Researcher: The target is catechol 2,3-dioxygenase from Bacillota.

Target sequence: MALIDNTAIMQIAIIVKDIKKTAENYAKVFGMPVPEIQDVPPVSEVPIFYRGERTDSRAKICCFQMGNIILELTEPDETPSSWKEFYDKHGQGVHHIGIQVQDRDAALEALQDLGAEVNHVGYYPTGSYTFMDCMEQFGVNFNIKHGGEDNRDKLITGGEENE

Starting binder: MNPKAREKEIEAYLSPLQQKALEELLENINIPELEELAEKNPYLRPFFEFLKRAFEEFVDAVERGAPPSEVREAAKRFVDALENVWAQLQ

Modeller: All structures and binding effects here are computed predictions, not measurements.

Researcher: Does E83I, in the binder's helix 5, improve recognition of the target?

Modeller: No, predicted recognition is about the same, so the parent stays. Glutamate forms a salt bridge with target R104 and hydrogen-bonds and packs against target Y123, whereas isoleucine only grazes Y123. Those polar contacts seem dispensable.

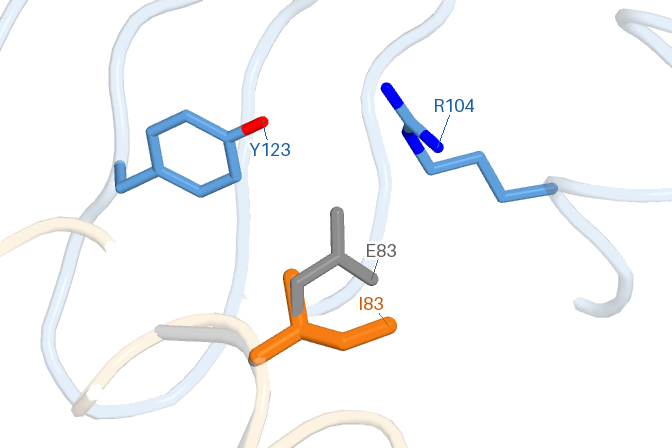
E83I beside target R104 and Y123, with the old side chain gray, the new one orange and target residues blue. Only one of the repeated predictions is pictured each time, with dashes for its possible hydrogen bonds; the discussion ignores those that don't recur across predictions.

Researcher: Does Q88F, also in helix 5, give better affinity than the parent has?

Modeller: Yes, better predicted affinity, and it becomes the parent. Glutamine hydrogen-bonds to the backbone of target S44 and rests on target P47. Phenylalanine keeps the proline contact, and its own backbone bonds to target R54. An aromatic face probably suits the proline ring better.

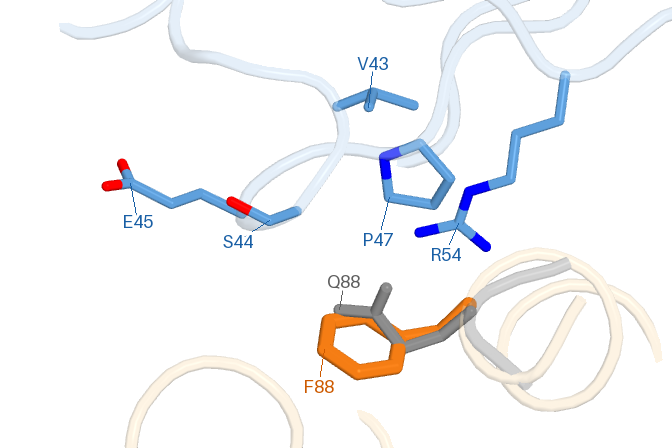
Q88F with target V43, S44, E45, P47 and R54.

Researcher: What would you expect Q90F, at the binder's C-terminus, to do to binding?

Modeller: Probably weaken it greatly. Glutamine lies against target F49, but with phenylalanine there is no reliable placement of the binder, so contacts cannot explain the loss.

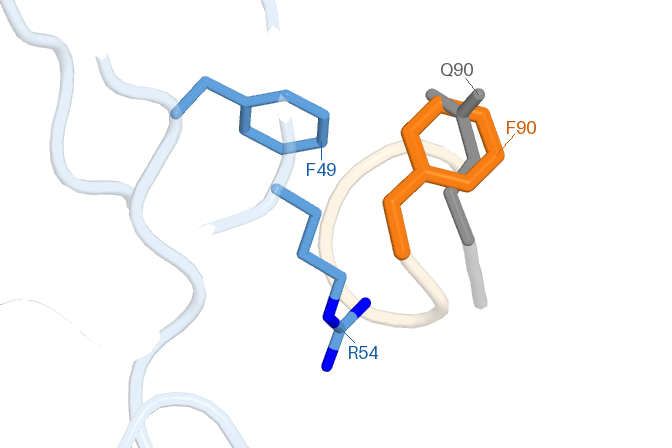
Q90F overlaid on the parent's pose, with target F49 and R54.

Researcher: Does N84H, in helix 5, improve recognition?

Modeller: Yes, modelled recognition improves, and the edit carries forward. Asparagine only hydrogen-bonds to the backbone of target Y124. Histidine keeps that bond, adds one to the backbone of target P125, and packs against target Y123 and G127. Its ring appears to supply both packing surface and polar atoms.

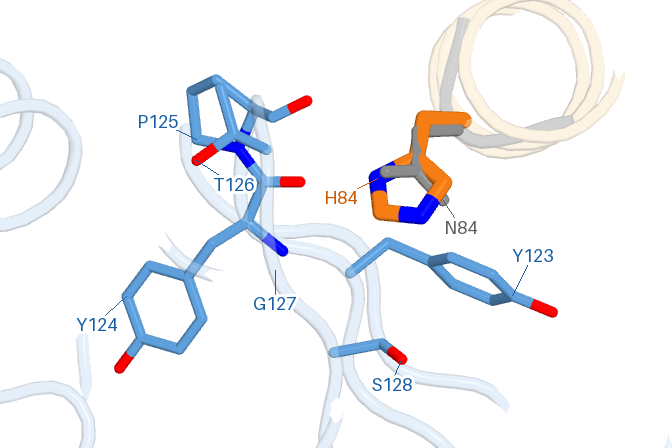
N84H with target Y123 through S128.

Researcher: Does H84T give better affinity than this parent?

Modeller: No, far poorer predicted affinity. Threonine loses both backbone bonds and only brushes target Y123, Y124, P125 and G127. It is probably too short to reach them properly.

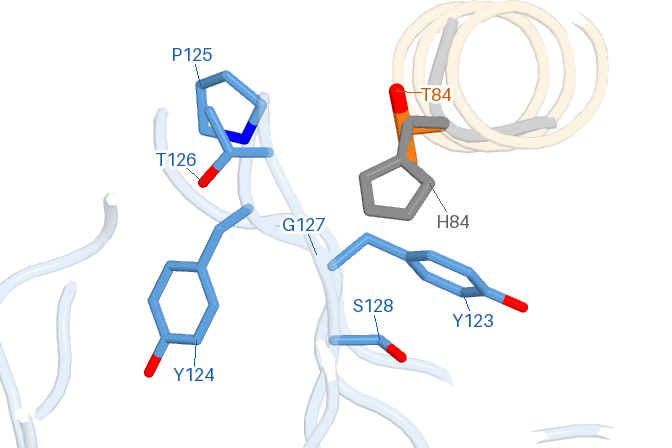
H84T with target Y123 through S128.

Researcher: What should F88E do to binding strength?

Modeller: Probably weaken it severely. The ring covering target P47 is gone, and the binder has no dependable pose. A charge may suit that nonpolar spot badly, but there are no contacts to confirm it.

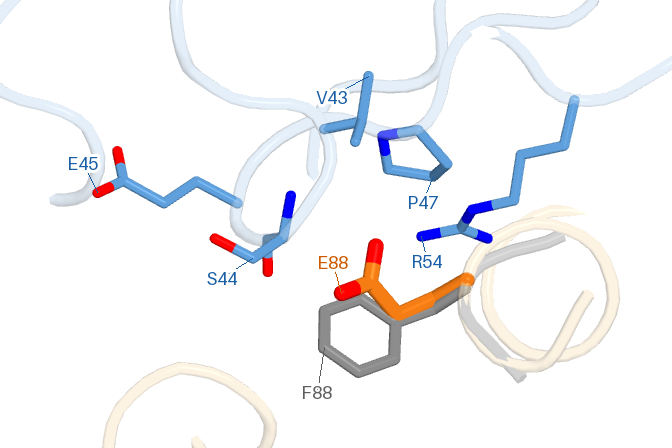
F88E overlaid on the parent's pose, with target V43, S44, E45, P47 and R54.

Researcher: Does Q90Y improve recognition?

Modeller: No, predicted recognition is much worse. Where glutamine packs against target F49, tyrosine hardly meets F49 or R54, and the binder shifts. The terminus may not accommodate a ring in this pose.

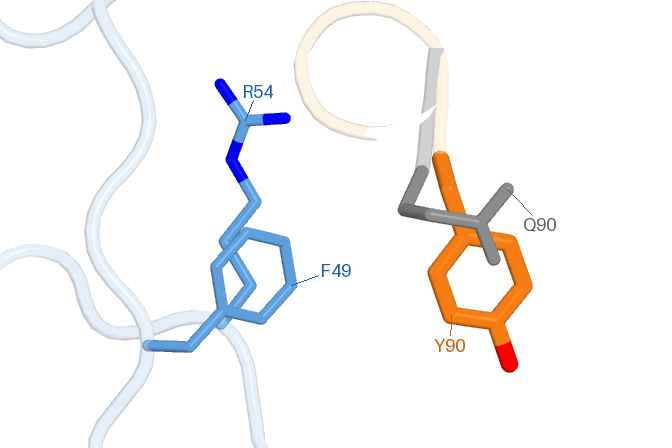
Q90Y with target F49 and R54.

Researcher: Do F50E, in helix 4, and H84Y together give better affinity?

Modeller: No, far poorer computed affinity. Glutamate still lies on target P125 and T126, but puts a charge where a ring was. Tyrosine packs on target Y123 and P125 through G127, trading histidine's backbone bonds for a bond to target H146. Either edit could be responsible.

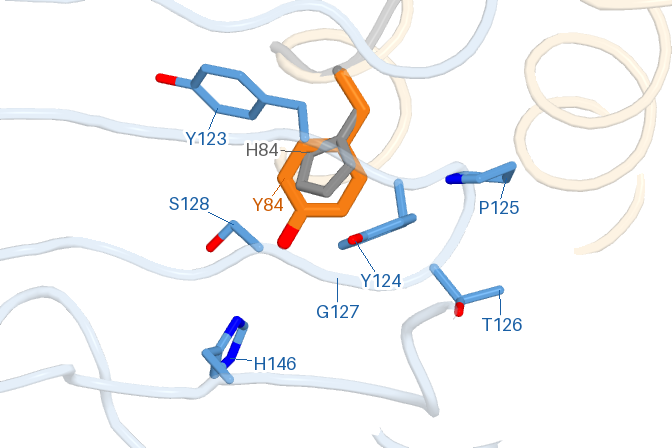
H84Y with target Y123 through S128 and H146.

Researcher: What would you expect from Q90L?

Modeller: Probably much weaker binding, with no trustworthy pose. Leucine, like both aromatics, cannot stand in for glutamine beside target F49. The small polar amide may suit an exposed chain end, though the contacts don't show why.

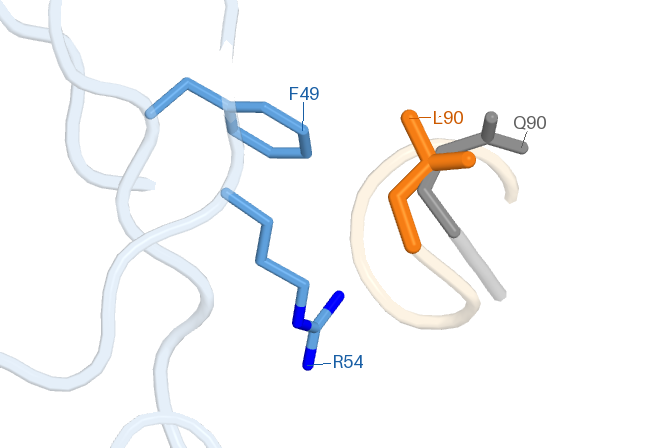
Q90L overlaid on the parent's pose, with target F49 and R54.

Researcher: Does F88L improve recognition?

Modeller: No, modelled recognition worsens. Leucine still touches target P47, but the backbone bond to target R54 disappears, and binder F47 leaves target Y123. New salt bridges elsewhere don't compensate. Being nonpolar seems insufficient here without the flat ring.

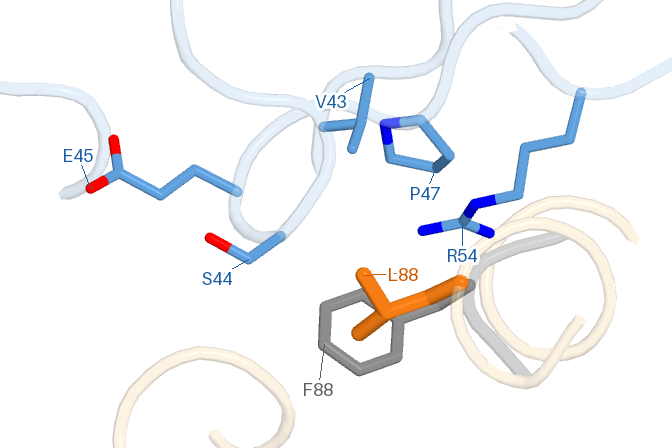
F88L with target V43, S44, E45, P47 and R54.

Researcher: Does P46I, in helix 4, give better affinity?

Modeller: No, poorer predicted affinity. Both residues pack against target P125 and I156, so the contacts don't explain it. Proline may help shape this part of the helix.

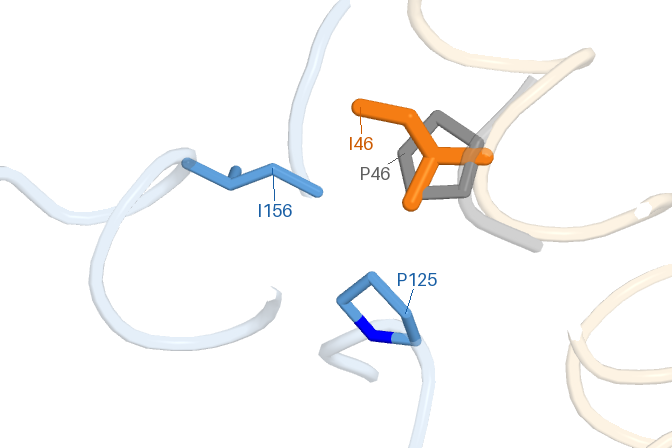
P46I with target P125 and I156.

Researcher: What should F47Y and F50H, both in helix 4, do to binding?

Modeller: Probably strengthen it, and the pair enters the parent. Binder F47 packs on target Y123, Y124 and P125. Tyrosine packs on target P47, Y124 and P125 and hydrogen-bonds to the backbones of target E45 and Y123, plausibly tying two target segments together. Histidine at 50 keeps target T126 but lets go of P125. Binder H84 also gains target S128 and loses its bond to P125. Neither edit can be credited alone.

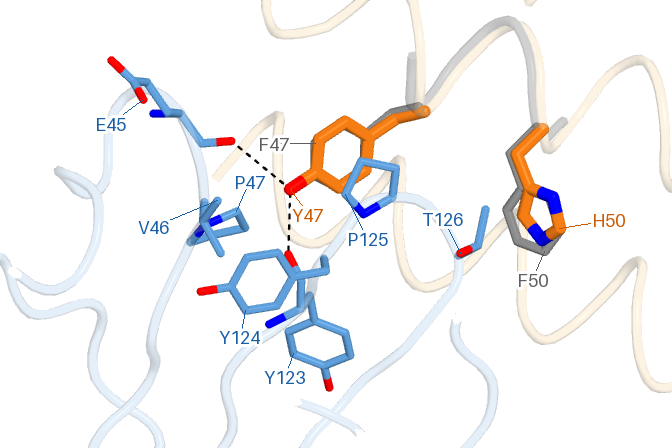
F47Y and F50H with target E45, V46, P47 and Y123 through T126.

Researcher: Does H84F improve recognition?

Modeller: No, predicted recognition worsens. Phenylalanine packs against target Y123, T126 and G127, but loses S128 and cannot hydrogen-bond to the Y124 backbone. That suggests histidine's nitrogens matter along with its shape.

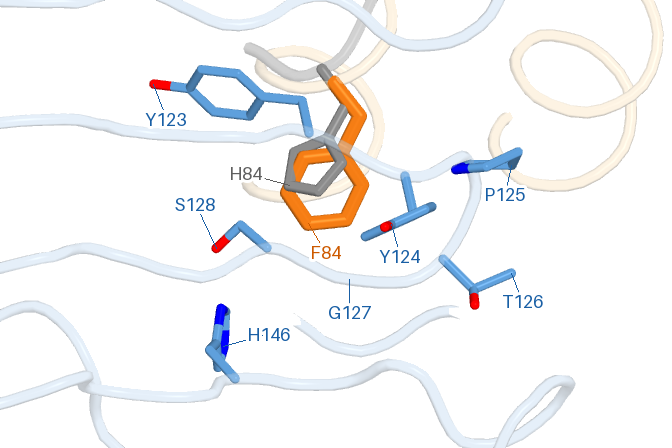
H84F with target Y123 through S128 and H146.

Researcher: Does Y47N give better affinity?

Modeller: No, far poorer modelled affinity. Tyrosine's packing and both backbone bonds give way to a lone bond to the backbone of target T126, and binder H84 loses its bond to target Y124. Asparagine looks too small to span the site.

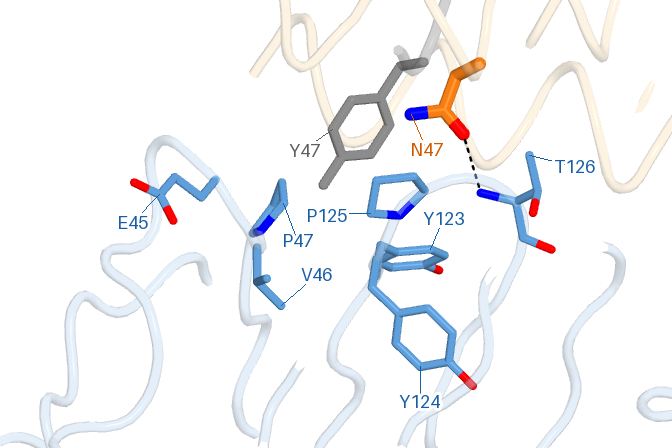
Y47N with target E45, V46, P47 and Y123 through T126.

Researcher: And what would Y47Q do?

Modeller: Probably weaken binding sharply, and no convincing pose emerges. Glutamine is longer than asparagine, but it too lacks the ring that sits against target P47, Y124 and P125, which may be the problem.

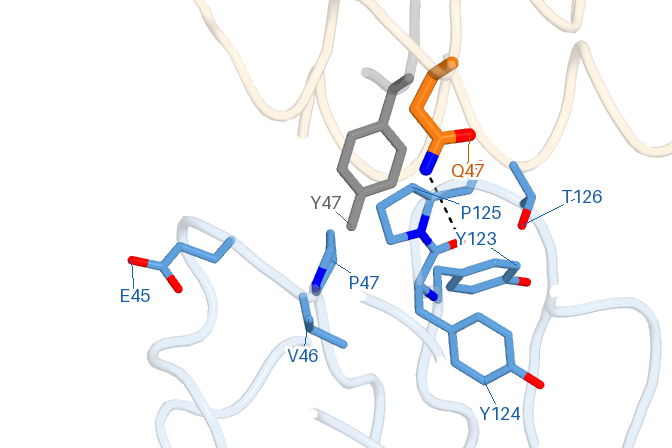
Y47Q overlaid on the parent's pose, with target E45, V46, P47 and Y123 through T126.

Researcher: Does F88G improve recognition?

Modeller: No, predicted recognition worsens. In this parent, phenylalanine covers target E45 and P47, while glycine scarcely reaches P47. The backbone bonds from binder positions 87 and 88 to target R54 also vanish, so the ring may help seat the helix end.

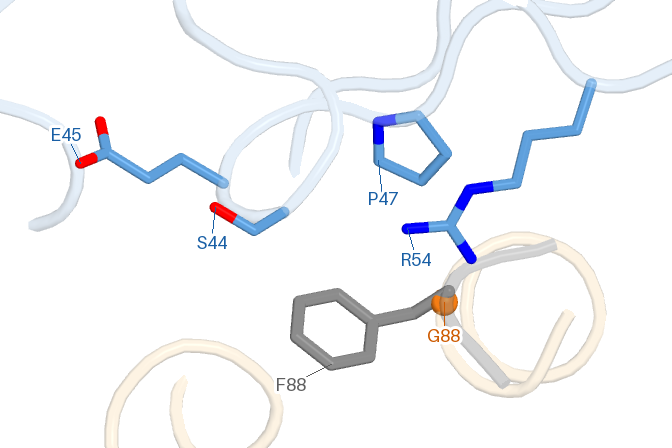
F88G with target S44, E45, P47 and R54.

Researcher: Do Y43F, in a binder loop, and Y47W together give better affinity?

Modeller: No, far poorer predicted affinity. Position 43 loses its hold on target E45. Tryptophan packs on target P47 and Y123 through P125, but makes neither of tyrosine's backbone bonds. Binder P46 and F88 also lose their proline contacts. Tryptophan's bulk may displace them, but the two edits' effects can't be separated.

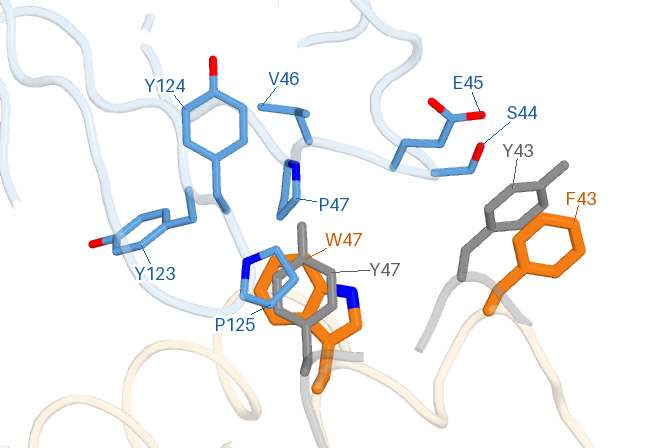
Y47W and Y43F with target S44 through P47 and Y123 through P125.

Researcher: What would you expect from the reversion H84N?

Modeller: Probably weaker binding. Asparagine keeps the bond to the backbone of target Y124 but gives up packing on target Y123, G127 and S128. The hydrogen bond alone apparently cannot match histidine.

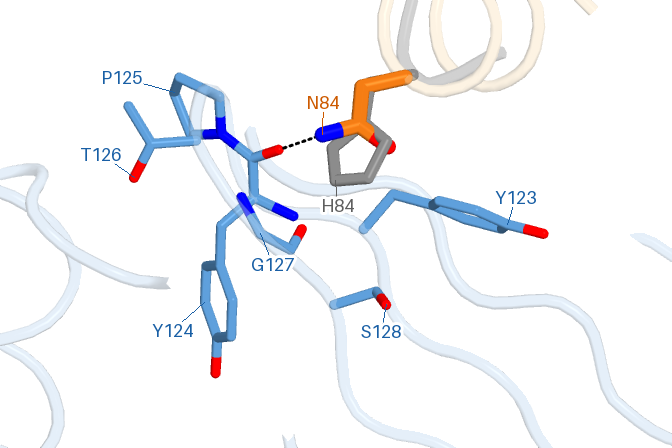
H84N with target Y123 through S128.

Researcher: Which design is best overall?

Modeller: The one carrying F47Y, F50H, N84H and Q88F. It is predicted to bind far better than the start, with a confidently modelled interface.

Final binder: MNPKAREKEIEAYLSPLQQKALEELLENINIPELEELAEKNPYLRPYFEHLKRAFEEFVDAVERGAPPSEVREAAKRFVDALEHVWAFLQ

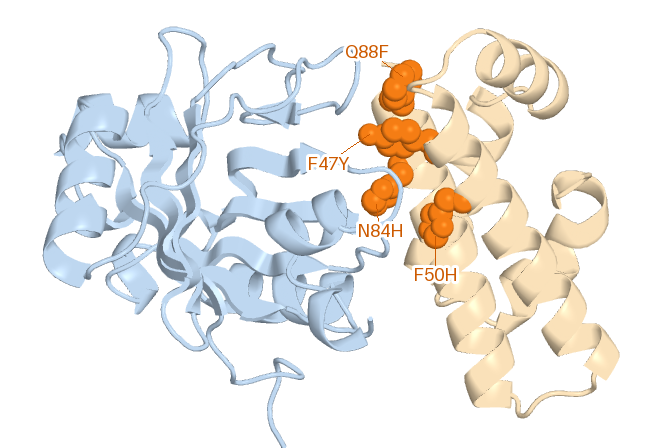
The final complex, with the target pale blue, the binder pale orange and side chains that differ from the start as orange spheres.

Researcher: What does this target want from a binder?

Modeller: The predictions favor rings against two target segments, E45 to F49 and Y123 to S128, with hydrogen bonds to exposed backbone. At binder position 47 they favor tyrosine, which bridges both segments, alongside histidine at 50. At 84 they favor histidine, which both packs and bonds, and at 88, phenylalanine over target P47. Proline at 46 and glutamine at 90 are best kept, while the salt bridge from 83 seems optional.

They disfavor amides at 47, residues at 84 that only pack or only bond, smaller or acidic side chains at 88, and large hydrophobic ones at 90.